# Nanobody substitutions against a NifU N-terminal domain protein

The target is the NIF system FeS cluster assembly NifU N-terminal domain-containing protein from Candidatus Magasanikbacteria.

Target sequence: MDEIYREYILDLYRNPLNKKTLADFDVQHREYNPHCGDDIEVFIKFDEDGRVADIGHQGTGCAISQAAVSLIMEYVKGKAKEEILVISDSTMIELLGIPISPMRMKCATLGLQAIRKGIEHGLNEFNESKRI

Starting nanobody: EVQLVESGGGLVQPGGSLRLSCAASGSLDNINIMAWYRQAPGKGRELVAGIVRDRYIHYADSVKGRFTISRDNAKNTLYLQMNSLRPEDTAVYYCAFRKFNIEGNTFYDYWGQGTLVTVSS

Modelled complex:
Amino acid sequence: MDEIYREYILDLYRNPLNKKTLADFDVQHREYNPHCGDDIEVFIKFDEDGRVADIGHQGTGCAISQAAVSLIMEYVKGKAKEEILVISDSTMIELLGIPISPMRMKCATLGLQAIRKGIEHGLNEFNESKRI
Amino acid sequence: EVQLVESGGGLVQPGGSLRLSCAASGSLDNINIMAWYRQAPGKGRELVAGIVRDRYIHYADSVKGRFTISRDNAKNTLYLQMNSLRPEDTAVYYCAFRKFNIEGNTFYDYWGQGTLVTVSS
Repeated sequence: MDEIYREYILDLYRNPLNKKTLADFDVQHREYNPHCGDDIEVFIKFDEDGRVADIGHQGTGCAISQAAVSLIMEYVKGKAKEEILVISDSTMIELLGIPISPMRMKCATLGLQAIRKGIEHGLNEFNESKRI
Repeated sequence: EVQLVESGGGLVQPGGSLRLSCAASGSLDNINIMAWYRQAPGKGRELVAGIVRDRYIHYADSVKGRFTISRDNAKNTLYLQMNSLRPEDTAVYYCAFRKFNIEGNTFYDYWGQGTLVTVSS
């Protein structure tokens, strides 16, 4: 069964989900993993209710990081910002559904980190504007 | 604990069809891989078809276009529809499930006992 999982990950890498930019976005954020050179930029558009209306990513990386970002972007569609901010690294590993070594943990979670940090940055900007 | 019981094997002529069933003792929820393997006499076990995370379906090259894997979550059953059968498809067919154990960072594998398919004139 190990070979079918390898093919699944390679299929996601070769045929990524939501690999695109958005012309109209609320969040644009980039994360970089210097250990393996993974580079993931995320774009998010929210609807009036604060739920993900559209989402996309760009960049390069290992098969694990690229497959992971495809999966997490499908998972967060339709979710509110608050729901996304509490998504754990364990949830990301469950979505991948394979054993992840400690050395590969940053690769596996880079896309989720980019999404969470992108949303956190936008919340900080909103709160700052309200103080004025 | 998941128990798997295969059924639907038998003797069939070349060009014929069979449908194999794999009844699971529990829910198919959170099963990472559901697959069919086969083993011909004197040969190693080989992957026939598999479903990964309800998203990705894999077929061995030898069965593409002839076999269809599917599942019914309400019945906790995995299926293999085998069409255009050939003598080379003669084997014991096994159902296999794989569950990821995040706590142990490892897999649990569950196997059925097998069902014999014989394709002969």

All structures and binding changes here are computed, and none is confirmed by measurement. Numbering runs sequentially along each chain rather than following an antibody scheme. Residues are the binder's unless marked as the target's.

In the starting design, CDR2 lies along the target's first helix, with Val52, Tyr56 and His58 covering target Ile4, Tyr5, Glu7, Tyr8 and Asp11. CDR1 residues Asn32 and Ile33 meet target Tyr5. In CDR3, Arg98 forms a salt bridge with target Asp2, while Phe100 and Phe107 rest on the loop around target Ile98 and Pro99. Each design is built on the baseline, meaning the best design so far.

## Design 1

The short version for Ile51 to Val with Arg98 to Tyr: likely worse binding. Position 51 only grazes target Ile4 either way. Tyr98 still lies against target Met1 but lacks the charge to pair with target Asp2, and Tyr37 loses hold of target Met1. The missing salt bridge is a plausible cause, though not an isolated one. Neither substitution is kept.

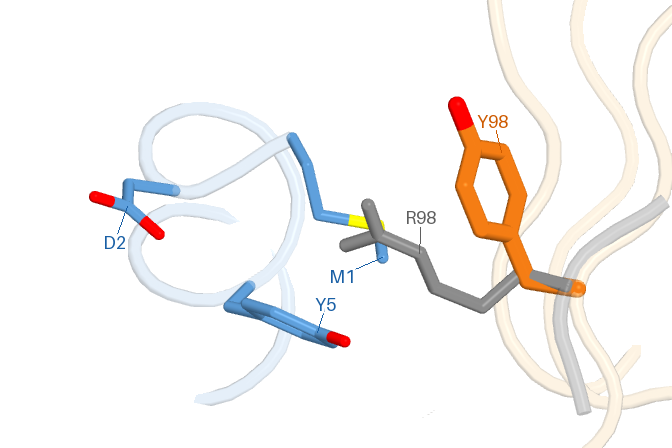
Arg98 to Tyr near target Met1, Asp2 and Tyr5, with the old side chain gray, the new one orange and target residues blue. Dashes in these pictures mark polar contacts in a single prediction; the text counts only contacts that most of the models share.

## Design 2

By the model's reckoning, the Ile33 to Ala variant is a far stronger binder than the baseline. Isoleucine touches target Met1, Ile4 and Tyr5, whereas alanine reaches only the tyrosine. Meanwhile, Arg98 gains a hydrogen bond to the backbone of target Gly97, Asn105 meets target Ser90, and Phe107 meets target Glu94. Removing bulk from CDR1 may let CDR3 settle more closely. Ala33 is carried forward.

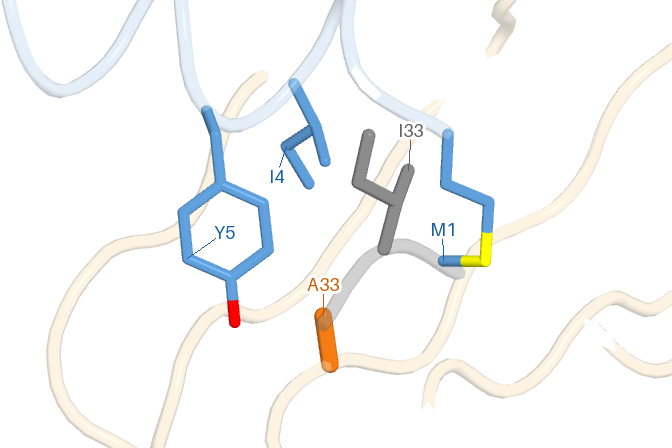
Ile33 to Ala beside target Met1, Ile4 and Tyr5.

## Design 3

Next to the baseline, the variant with Val52 to Ile and His58 to Tyr is predicted to bind better. Ile52 covers the same target Ile4, Tyr5 and Tyr8 with a larger side chain. Tyr58 touches target Ile4 as well as Glu7, and Asn32 gains a hydrogen bond to target Glu94. Fuller hydrophobic packing along the helix may explain the gain. Both substitutions are kept.

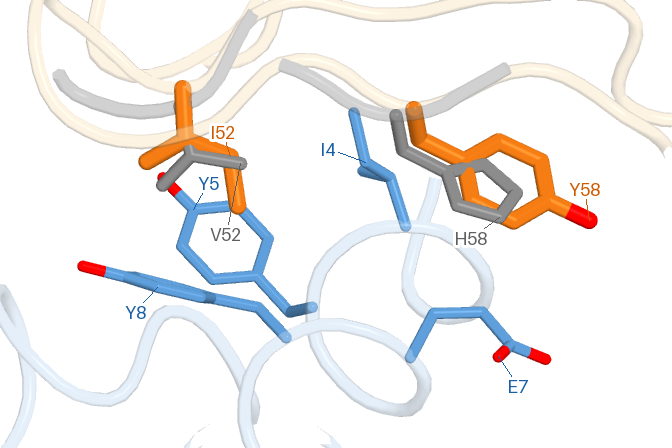
Val52 to Ile and His58 to Tyr with target Ile4, Tyr5, Glu7 and Tyr8.

## Design 4

Annotation for the binder: Ile52 to Met with Phe97 to Tyr makes predicted binding worse. Met52 keeps the same helix partners, and position 97 in CDR3 still only brushes target Met1. Tyr56 loses contact with target Asp11. Flexible methionine may fit less snugly, but the contacts offer no clear explanation. The baseline stands.

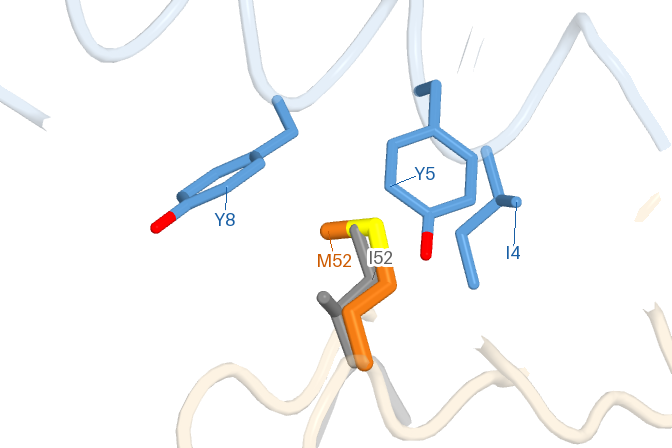
Ile52 to Met against target Ile4, Tyr5 and Tyr8.

## Design 5

The short version for Asn32 to Phe, Ile52 to Val and Phe107 to Val: likely much worse binding. Phe32 trades hydrogen bonds for packing against target Tyr8, Leu96 and Gly97, and Val52 no longer reaches target Tyr5. Phe107 spans target Ile93, Glu94, Gly97, Ile98 and Pro99, of which valine retains only the proline. Any of these changes could contribute, and none is kept.

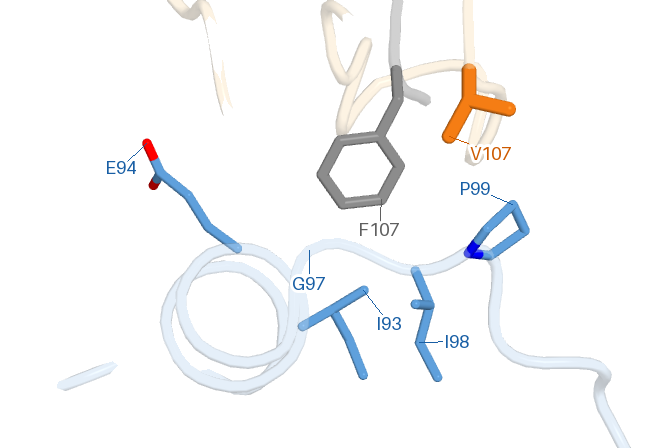
Phe107 to Val with target Ile93, Glu94 and Gly97 through Pro99.

## Design 6

By the model's reckoning, the Asn32 to Val variant binds about as well as the baseline. Its backbone still bonds to target Tyr5, while the hydrogen bond to target Glu94 disappears. That bond apparently adds little, perhaps because water can replace it. Asn32 stays.

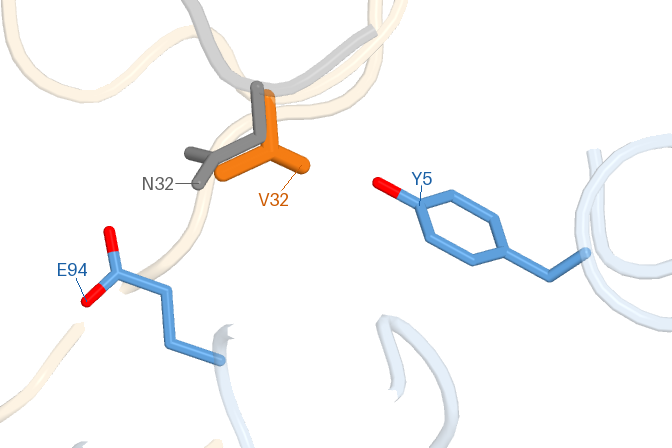
Asn32 to Val near target Tyr5 and Glu94.

## Design 7

Next to the baseline, the variant with Ala33 to Trp and Arg98 to Val is expected to bind far worse. It cannot be placed reliably on the target, so its contacts are unknown. Tryptophan may crowd the space by target Tyr5, and valine cannot form arginine's salt bridge. Both are dropped.

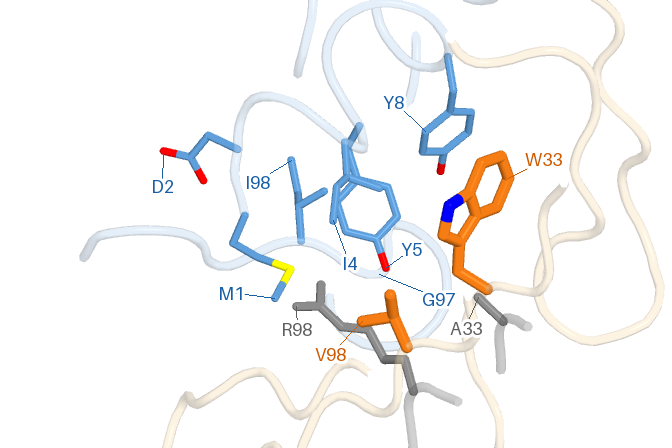
Arg98 to Val and Ala33 to Trp near target Met1, Asp2, Tyr5 and Gly97.

## Design 8

Annotation for the binder: Arg98 to Asn, Phe100 to Met and Asp109 to Leu together weaken predicted binding greatly. Asn98 bonds to target Tyr5 but gives up target Asp2 and Gly97. Met100 exchanges target Ser90 for Ile93, and nonpolar Leu109 loses the hydrogen bond to the backbone of target Met1. The new contacts seem a poor substitute for CDR3's polar anchors. The baseline stands.

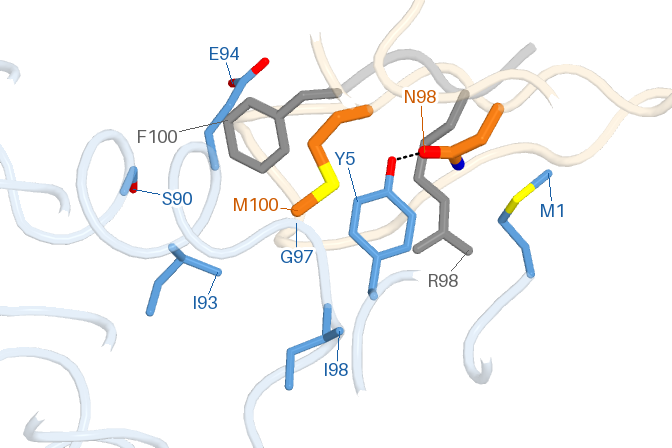
Arg98 to Asn and Phe100 to Met near target Met1, Tyr5, Ser90, Ile93 and Glu94.

## Design 9

The short version for Phe100 to Leu with Asp109 to Tyr: likely far worse binding. Leu100 keeps target Glu94 but loses target Ser90. Tyr109 bonds to target Asp2 instead of the backbone of target Met1, and Arg98 stops packing against that aspartate. Lost aromatic surface at 100 or lost charge at 109 could be responsible. Neither is kept.

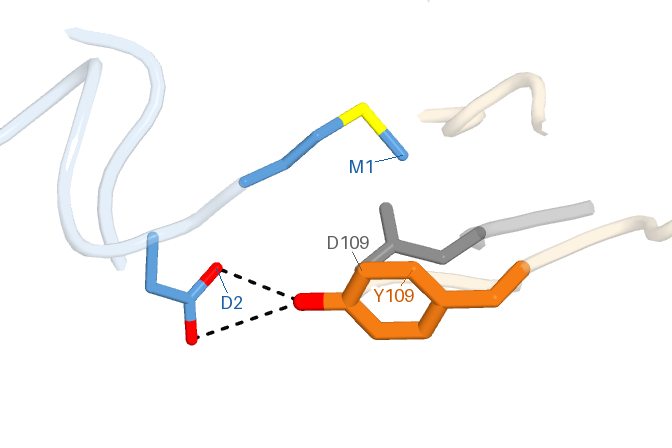
Asp109 to Tyr beside target Met1 and Asp2.

## Design 10

By the model's reckoning, the variant with Ala33 to Lys, Arg98 to Gly and Phe100 to Tyr is a much weaker binder than the baseline. No dependable bound structure emerges. Lysine may be too long and too charged for the space at 33, while glycine removes the side chain that holds target Asp2. All are dropped.

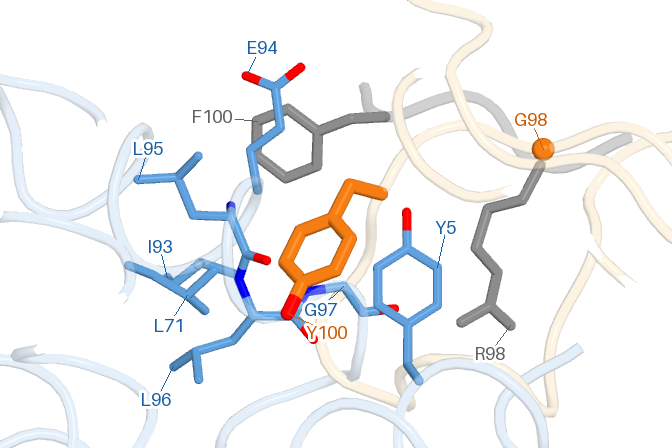
Phe100 to Tyr and Arg98 to Gly, overlaid on the baseline's pose, near target Tyr5, Leu71 and Ile93 through Gly97.

## Design 11

Next to the baseline, the variant with Arg53 to Phe, Arg55 to Trp and Tyr108 to Lys is predicted to bind better. In CDR2, Phe53 replaces a salt bridge to target Glu94 with packing against target Glu94 and Leu95. Trp55 keeps target Tyr8 and extends to target Leu71, while Tyr56 gains a hydrogen bond to target Asp11. Position 108 makes no lasting contact either way. The rings plausibly suit this leucine-containing surface better than arginines, although their effects are not separated. All three substitutions are carried forward.

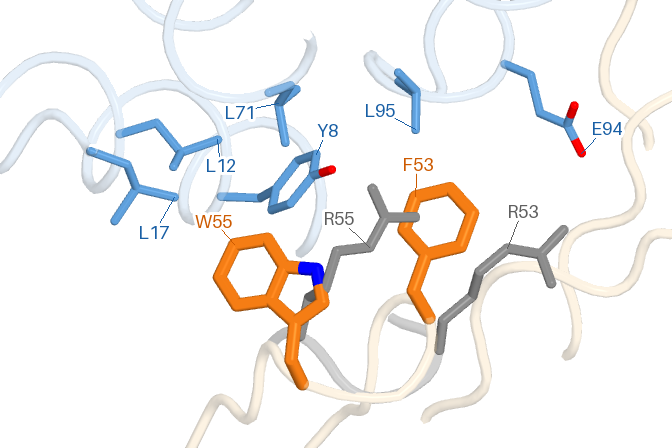
Arg55 to Trp and Arg53 to Phe near target Tyr8, Leu71, Glu94 and Leu95.

## Design 12

Annotation for the binder: Asn30 to Gln, Phe100 to Leu and Phe107 to Tyr make modelled binding far worse. Position 30 loses a marginal contact with target Glu94, and Leu100 shifts from that residue to target Gly97. Tyr107 bonds to target Asp2 but retains only target Pro99 from its former patch. The added hydroxyl may draw the ring out of place. The baseline stands.

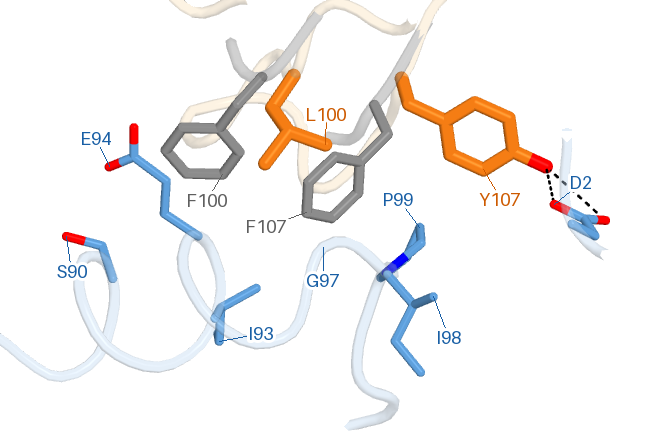
Phe107 to Tyr and Phe100 to Leu near target Asp2, Glu94, Gly97 and Pro99.

## Design 13

The short version for Phe107 to Ile: likely much worse binding. Isoleucine reaches only target Pro99, and the hydrogen bonds from Arg98 to target Gly97 and from Asn105 to target Ser90 disappear. This lone substitution suggests that hydrophobicity is not enough, and that the broad ring also helps position its neighbors. Phe107 stays.

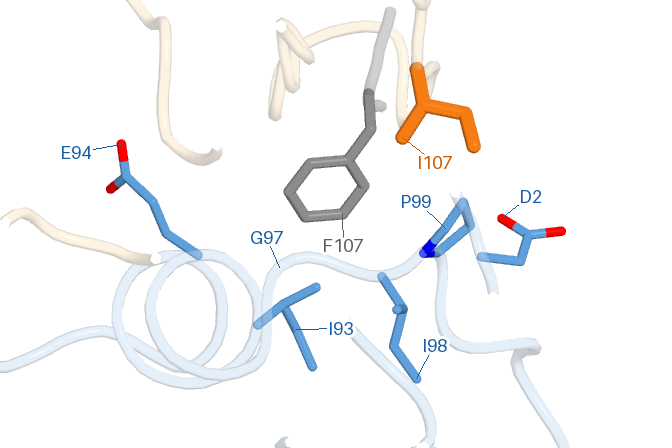
Phe107 to Ile with target Asp2, Ile93, Glu94 and Gly97 through Pro99.

## Design 14

By the model's reckoning, the variant with Phe53 to Met and Ala96 to Tyr is a weaker binder than the baseline. Met53 loses target Leu95. At the base of CDR3, Tyr96 leaves target Met1 and only skims target Tyr5, while framework Tyr37 loses target Met1 and Glu3. Reduced packing at 53 and crowding at 96 are both plausible causes. Neither substitution is kept.

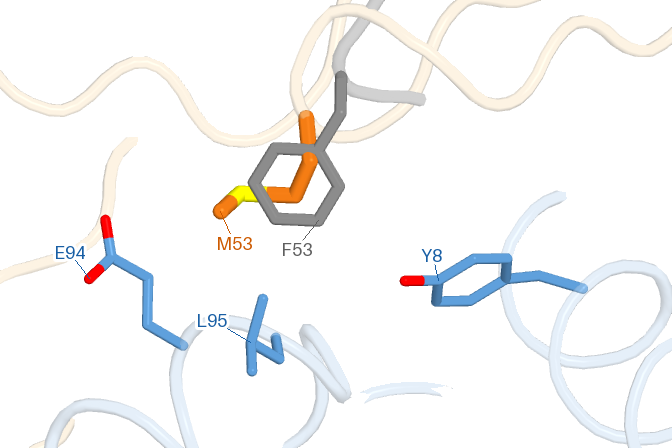
Phe53 to Met near target Tyr8, Glu94 and Leu95.

## Design 15

Next to the baseline, the variant with Ile52 to Phe, Tyr56 to Asn and Arg98 to Tyr is computed to bind far worse. Its placement is too uncertain to read contacts from. Phe52 might crowd the helix, Asn56 offers less surface to target Tyr8, and Tyr98 has no charge for target Asp2. The baseline stands.

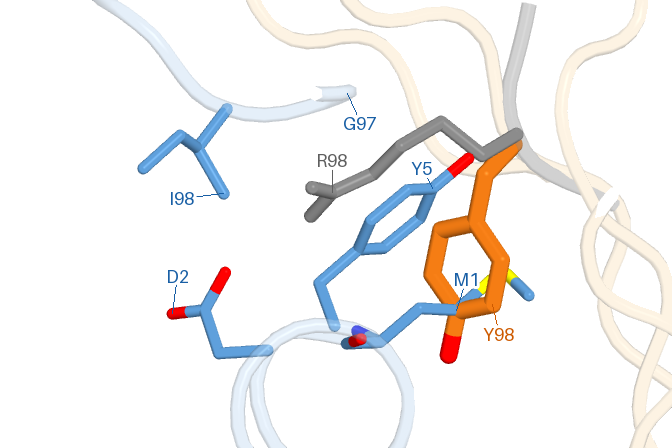
Arg98 to Tyr, overlaid on the baseline's pose, near target Met1, Asp2, Tyr5, Gly97 and Ile98.

## Design 16

Annotation for the binder: Phe107 to Val alone makes predicted binding much worse. Valine touches target Pro99 but gives up target Ile93, Glu94, Gly97 and Ile98, and Asn105 loses target Ser90. Phe100 picks up target Ile93, apparently without compensating. Like isoleucine, valine seems too short to span this patch, and it is not kept.

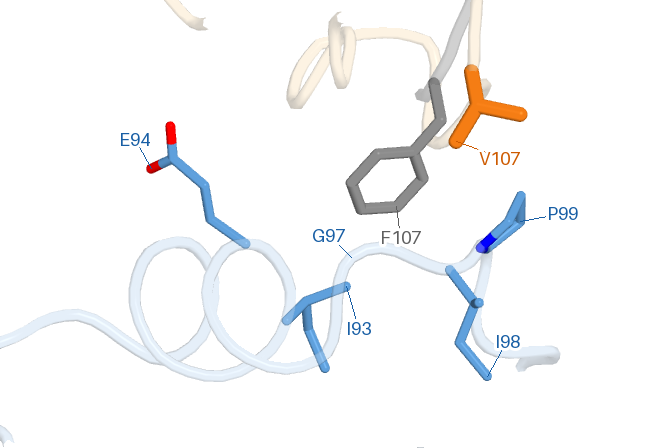
Phe107 to Val beside target Ile93, Glu94 and Gly97 through Pro99.

## The final design

Design 11 is the best overall, with a confidently modelled interface and far better predicted binding than the start. It carries Ile33 to Ala, Val52 to Ile, Arg53 to Phe, Arg55 to Trp, His58 to Tyr and Tyr108 to Lys.

Final sequence: EVQLVESGGGLVQPGGSLRLSCAASGSLDNINAMAWYRQAPGKGRELVAGIIFDWYIYYADSVKGRFTISRDNAKNTLYLQMNSLRPEDTAVYYCAFRKFNIEGNTFKDYWGQGTLVTVSS

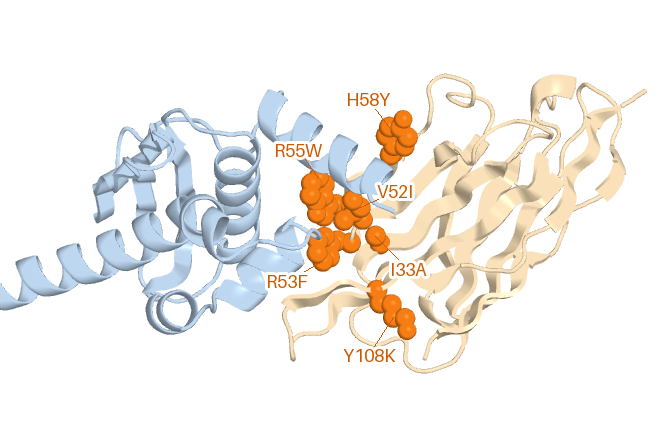
The final complex, with the target pale blue, the binder pale orange and side chains that differ from the start as orange spheres.

## What this target wants

The predictions most clearly favor a small residue at 33, beside target Tyr5, and phenylalanine at 107, across target Ile93, Glu94 and the following loop. Single substitutions support both, and also show that position 32 tolerates valine.

The other preferences come from combined substitutions and are less certain. In CDR2, the predictions favor isoleucine at 52 and tyrosines at 56 and 58 along the first helix, with aromatics at 53 and 55 reaching target Leu95 and Leu71. In CDR3, they favor keeping Phe100 against target Glu94, and small Ala96, positive Arg98 and negative Asp109 around target Met1 and Asp2.

The changes to avoid are bulk at 33, branched aliphatic side chains at 107, and replacement of Arg98, which always accompanies weaker predicted binding. A new hydrogen bond is not expected to make up for losing these anchors.